# A minibinder on the surface of a DUF523 protein

Let's begin with the surface that the binder covered: a helix near the end of the target chain, a neighbouring strand and the loops around them. This patch, a mix of hydrophobic and polar groups, belonged to a DUF523 domain-containing protein from Sporomusaceae.

The target sequence: MQRKNKLALVSHCVLNQNSVVSPLARAGGAFHSLITVLSEWSLGIYQLPCPELIHAGMKRKPQTYEDYNTPEYDAVCREAAQRVLRDLDGFRAVGCTVSLLLGIRGSPTCSLTGVTGHLFRTLMPELQHRYPDIVMLDIPEDYIEGDCHQFHTMLRNVLRSGNY

The starting binder, 70 residues long: NDEEFDAMLDFLEQFAEKAKEAGITTKKIANFLEKGYQLAKKVDPEAFAKELENDPEFIEMRSIIEEKLQ

Predicted starting complex, target first:
Amino acid sequence: MQRKNKLALVSHCVLNQNSVVSPLARAGGAFHSLITVLSEWSLGIYQLPCPELIHAGMKRKPQTYEDYNTPEYDAVCREAAQRVLRDLDGFRAVGCTVSLLLGIRGSPTCSLTGVTGHLFRTLMPELQHRYPDIVMLDIPEDYIEGDCHQFHTMLRNVLRSGNY
Amino acid sequence: NDEEFDAMLDFLEQFAEKAKEAGITTKKIANFLEKGYQLAKKVDPEAFAKELENDPEFIEMRSIIEEKLQ
């Protein structure tokens, strides 16, 4: 078996819903059905850091985009983004490409649509520069493990339409 | 109803396949599908058709498909 050298970047909570403020969790652990879909195309999964967890910890309250709009949080997001980019440059040096980024629609930190989340204000332009063909999609607000078929159908159509 | 929803999804899938055959990029196809699935969730075929027919990206993609695939 040889590596396919293809990465999907996912927001931290995709692989660990324990990182989400407790009432807002949408799975008991990971979005395991989403992991299965990505695995069907042999995509390696890179878990992004969670700046909310780094900055505010496990006992944090839900906060808005505006609540996080501070120099302190921006610095946490920039540092997290730089670490991701260093890791990706290492993969790129051996022929790995980044084909997909999955964000979280409505997240103050990880939304790709609407108001760009704080992590992606730094990370998204750098990814677009390095990987101009990268596909960027948000996991929708109504995605819950066990009630996620529509998103998976759409995602499979995207993956089928590309060279994954 | 479920039949109307399934018809909208079938359209999106068939259109995406034609777009791929016509050489349209995966990035553009993904943007189209993300938008189309959000519209289909409203389960309103008249609004679905109207929104797509007025979407500049859909209009462009349809033109490319017609030129390339007849």

The binder met this surface with its first two helices. All structures and outcomes here were computed, not measured. Each mutant was made from, and compared with, the best design so far, which I'll call the reference.

## 1. L33S

Given L33S, the mutant was expected to fall far short of the reference in binding. Leu33, on the binder's second helix, had nestled against target Met154, Asn157 and Val158. Small, polar serine probably left that largely hydrophobic spot uncovered, although the mutant could not be placed reliably.

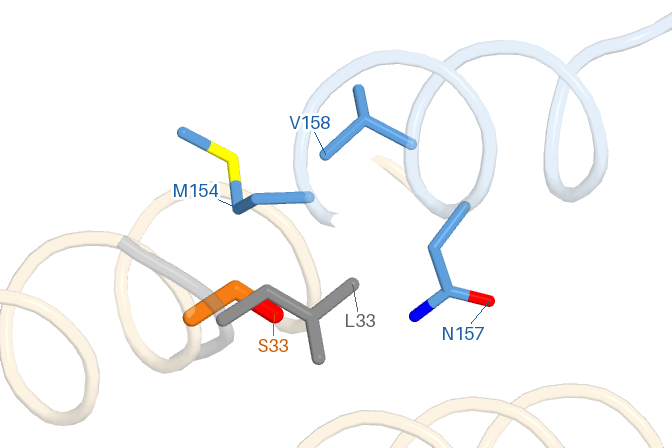
L33S, with the old side chain in gray, the new one in orange, and target Met154, Asn157 and Val158 in blue. Throughout, dashed lines are the polar contacts of just the one model drawn; the text follows the consensus of the predictions, so the two can differ.

## 2. K20Y

Following K20Y, predicted binding was sharply reduced. Lys20, on the binder's first helix, had hydrogen-bonded to the backbone of target Arg160 and touched Ser161. Tyrosine's contacts were uncertain, but a flexible, positive side chain plausibly suited the exposed carbonyls at this helix end better.

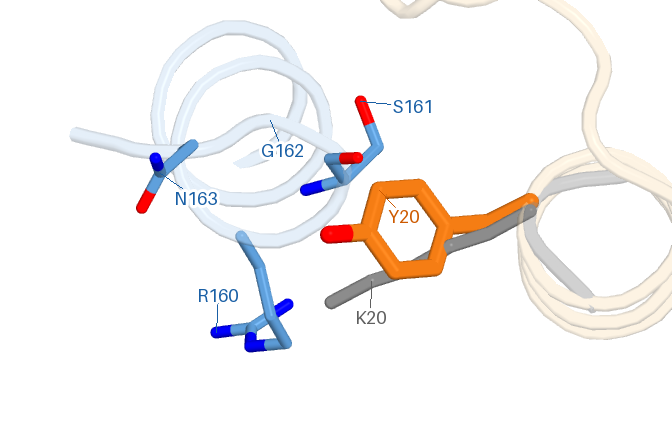
K20Y, laid onto the reference pose near target Arg160 and Ser161.

## 3. E34R

For this binder, E34R greatly hindered modelled binding. Glu34, on its second helix, had rested against Leu137 of the target strand and hydrogen-bonded to the Asp138 backbone. No dependable complex emerged, but arginine's side chain presumably could not stand in for a hydrogen-bond acceptor.

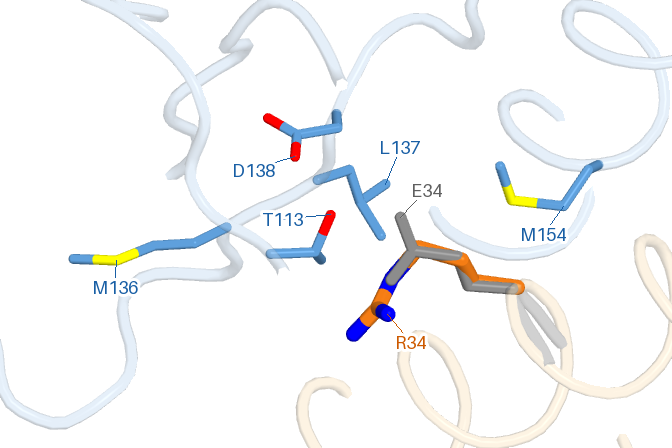
E34R, overlaid on the reference pose beside target Leu137 and Asp138.

## 4. E34I and Q38M

Carrying E34I and Q38M, the binder was predicted to attach far less firmly. Isoleucine could not supply Glu34's hydrogen bond, while binder Gln38, a turn along, had only grazed target Pro140. I suspected the lost bond, but two replacements and an uncertain placement left the question open.

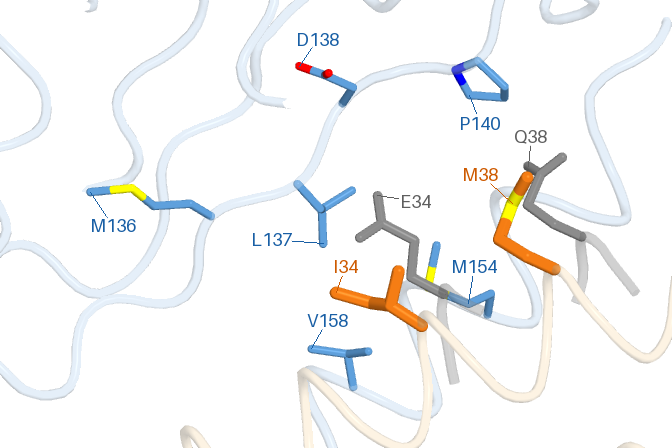
E34I and Q38M, with target Leu137, Asp138 and Pro140.

## 5. E13F

Given E13F, expected binding fell well below that of the reference. Glu13, on the binder's first helix, had leaned on target Asn157. A bulky, nonpolar ring may have suited that polar neighbour poorly, though this contact hardly explained so large a loss.

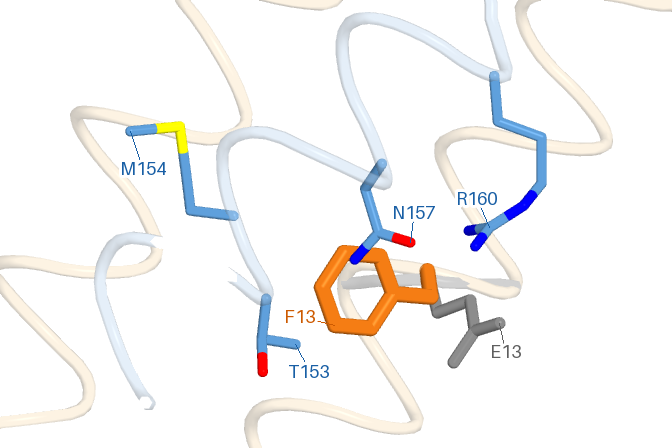
E13F, superimposed on the reference pose near target Asn157 and Arg160.

## 6. Y37Q

Following Y37Q, computed binding dropped steeply. Tyr37, on the binder's second helix, had done two jobs, covering target Thr153 and Met154 and hydrogen-bonding to Asn157. Glutamine's position was unresolved; it offered polar groups, but probably lacked the ring's breadth and reach.

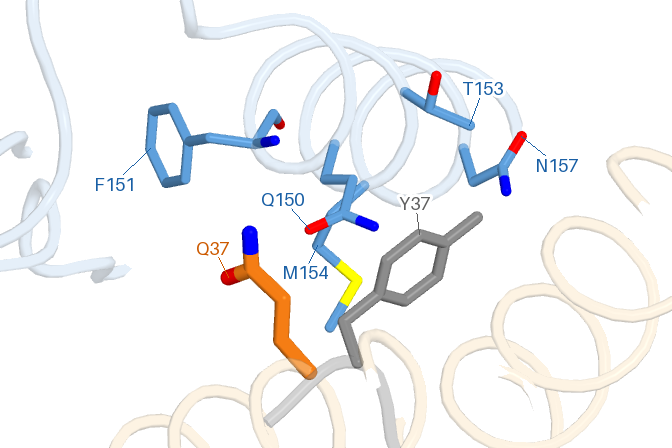
Y37Q, facing target Thr153, Met154 and Asn157.

## 7. F5Y

F5Y hindered predicted binding, though less severely than the earlier replacements. Phe5, early in the binder's first helix, had lain against target Gln150. Tyrosine added only a hydroxyl, and without a trustworthy model of the complex, the reason for the loss stayed unclear.

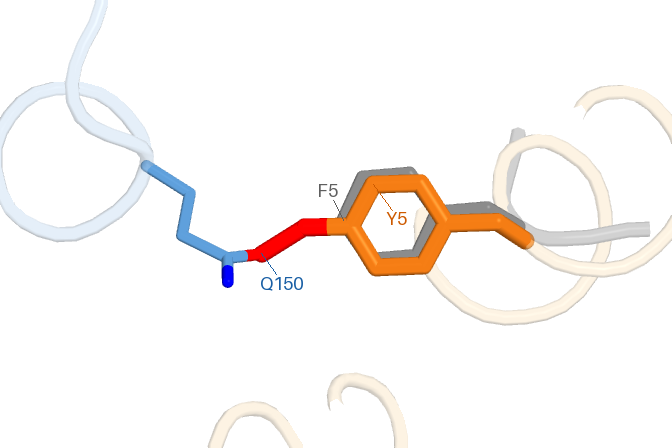
F5Y, next to target Gln150.

## 8. K41R and E67K

With K41R and E67K, the binder was expected to hold on less firmly. Lys41, on its second helix, had formed a salt bridge with target Asp142 and touched Gln150. Glu67, on its fourth, had no lasting target contact. Either arginine's different shape or the charge reversal at 67 could have been responsible.

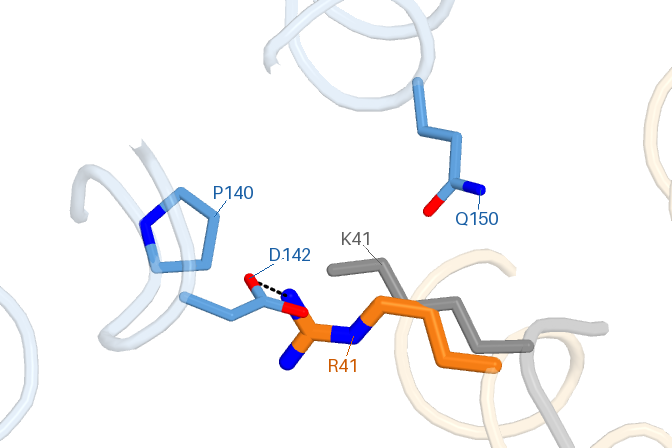
K41R, with target Pro140, Asp142 and Gln150.

## 9. T26Y and E34L

Given T26Y and E34L, the mutant was predicted to trail the reference by a wide margin. Thr26, on the binder's second helix, had touched target Val135 and Gly162 and hydrogen-bonded to the Ser161 backbone. Both replacements may have cost a bond to the target backbone, but their effects could not be separated.

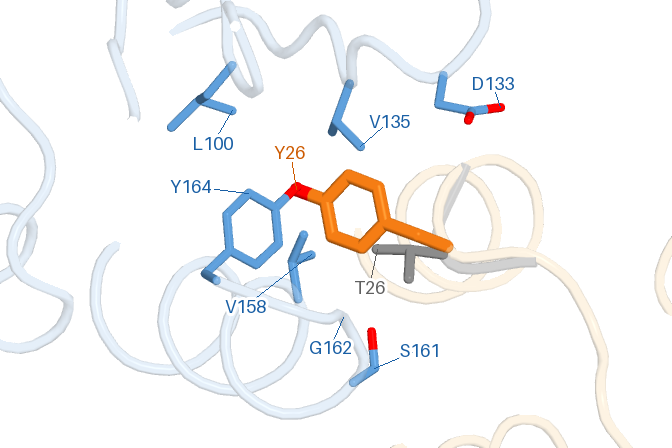
T26Y, laid onto the reference pose near target Val135, Ser161 and Gly162.

## 10. T26I and Y37W

Following T26I and Y37W, modelled binding was greatly reduced. Each replacement removed a hydroxyl, putting the hydrogen bonds to target Ser161 and Asn157 at risk. The added hydrophobic bulk apparently did not compensate, and no convincing arrangement was found.

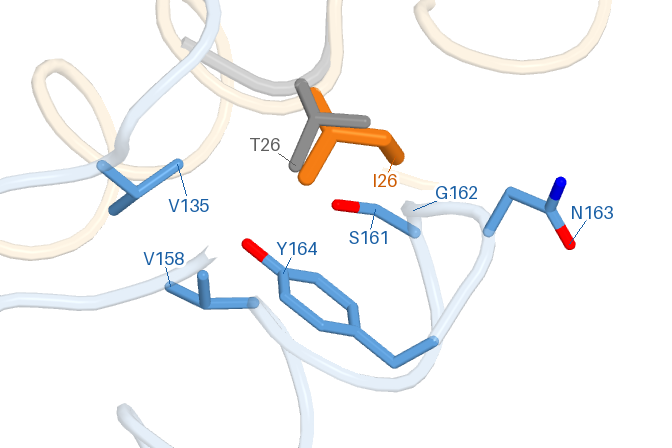
T26I, overlaid on the reference pose beside target Val135 and Ser161.

## 11. I29H and K41D

Together, I29H and K41D strongly hindered computed binding. Ile29, on the binder's second helix, had sat against target Ser161, where histidine may have fitted poorly. Aspartate at 41 would have faced a like charge in target Asp142, so repulsion was also plausible. The starting design remained the reference.

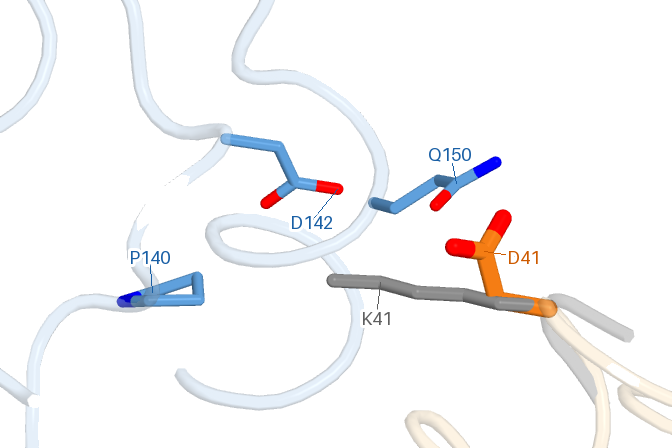
K41D, superimposed on the reference pose near target Asp142 and Gln150.

## 12. Q38E

Carrying Q38E, the binder was predicted to attach much more firmly. Where Gln38 had merely brushed target Pro140, Glu38 settled against Arg105 in a target loop. Glutamate kept nearly the same shape while adding a negative charge, so attraction to the arginine was a likely explanation, although no salt bridge was identified. This mutant became the reference.

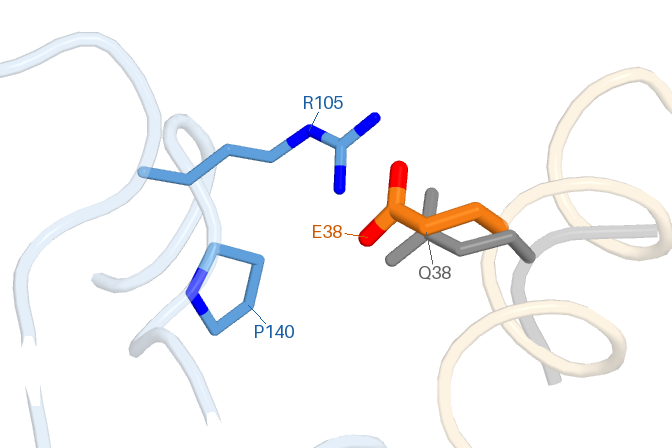
Q38E, with target Arg105 and Pro140.

## 13. T26I and L33A

Given T26I and L33A, the mutant was expected to fall far behind the new reference. Isoleucine again removed the hydroxyl at binder position 26, and alanine shortened the side chain facing target Met154 and Val158. The result echoed L33S, though neither replacement could be blamed alone.

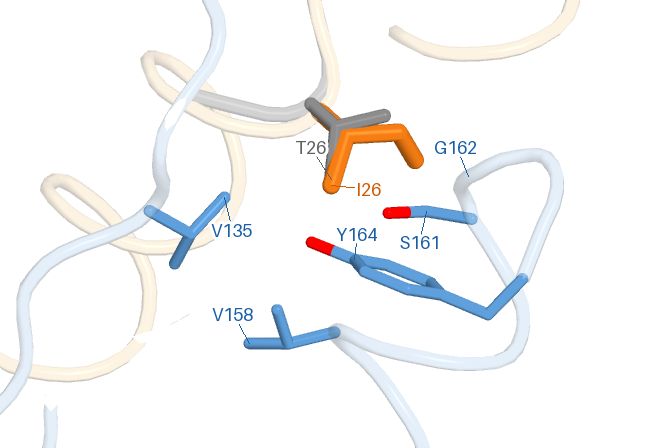
T26I, laid onto the reference pose among target Val135, Val158 and Ser161.

## 14. F5M and T26R

Following F5M and T26R, predicted binding was greatly enhanced. Binder Arg26 traded threonine's bond to target Ser161 for hydrogen bonds to the backbones of Asp133 and Asn163, and lay against Ser99, Asp133, Val135 and Tyr164. Nearby, binder Lys27 gained contact with target Asp133, and binder Ala30 with Val135. Met5, meanwhile, scarcely reached target Gln150, which phenylalanine had contacted.

Arginine's length and hydrogen-bond donors seemed well suited to spanning these loops, but neither replacement was tested alone. Both joined Q38E in the reference.

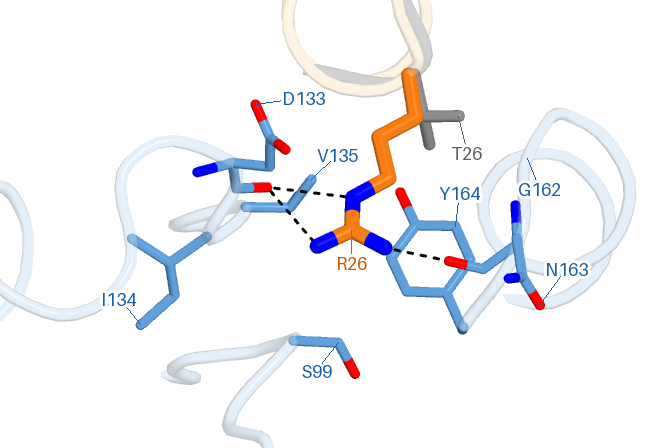
T26R, with target Ser99, Asp133, Val135, Asn163 and Tyr164.

## 15. Y37T and E38S

For this binder, Y37T and E38S severely hindered modelled binding. In the reference, Tyr37 touched target Gln150, Thr153 and Met154 and bonded to Asn157, while Glu38 met target Arg105. The two shorter side chains probably could not reach those partners, though their placement was uncertain.

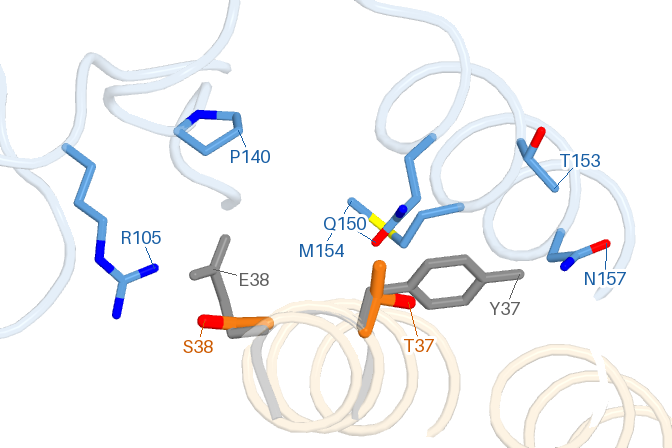
Y37T and E38S, overlaid on the reference pose near target Arg105, Met154 and Asn157.

## 16. Y37F and E38R

Carrying Y37F and E38R, the binder was expected to grip far less firmly. Phenylalanine kept the ring but lacked the hydroxyl for target Asn157, and arginine brought a positive charge to the position facing target Arg105. Either could have hurt, and no reliable structure distinguished them.

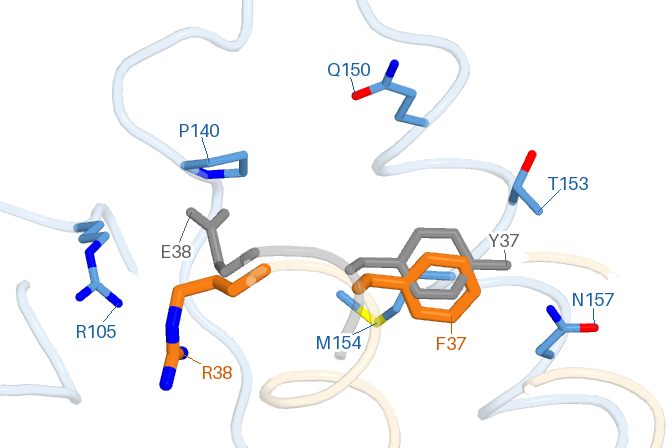
Y37F and E38R, with target Arg105, Met154 and Asn157.

## What this target asked of a binder

The best design overall was mutant 14, carrying F5M, T26R and Q38E, with a confidently modelled interface and far better predicted binding than the start.

Its sequence: NDEEMDAMLDFLEQFAEKAKEAGITRKKIANFLEKGYELAKKVDPEAFAKELENDPEFIEMRSIIEEKLQ

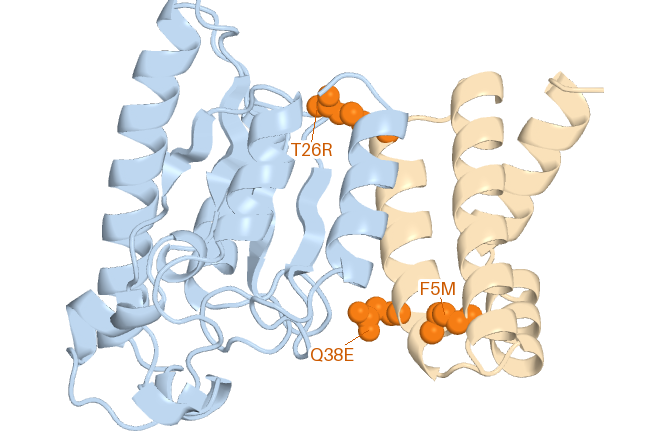
The final complex, with the target in pale blue, the binder in pale orange, and F5M, T26R and Q38E as orange spheres.

So what should you take away? The predictions favored an interface carried by the binder's second helix. At its centre, a full-sized hydrophobic side chain, Leu33, covered target Met154 and Val158, while Tyr37 supplied both an aromatic face and a hydrogen bond to target Asn157.

Around that centre, they favored complementary charges, with binder Glu38 by target Arg105 and binder Lys41 by target Asp142. They also favored side chains able to bond to the target backbone: Lys20 at the helix end, Glu34 at the strand, and Arg26, tested only alongside Met5, between the loops.

They disfavored shrinking binder positions 33 or 37, giving up the acid at 34, and placing aromatic rings at 13 or 20. Charge reversals at 38 and 41, and isoleucine or tyrosine at 26, also fared poorly, though only ever tried in pairs. Even the modest F5Y lowered predicted binding, so chemical resemblance alone was no guarantee on this surface.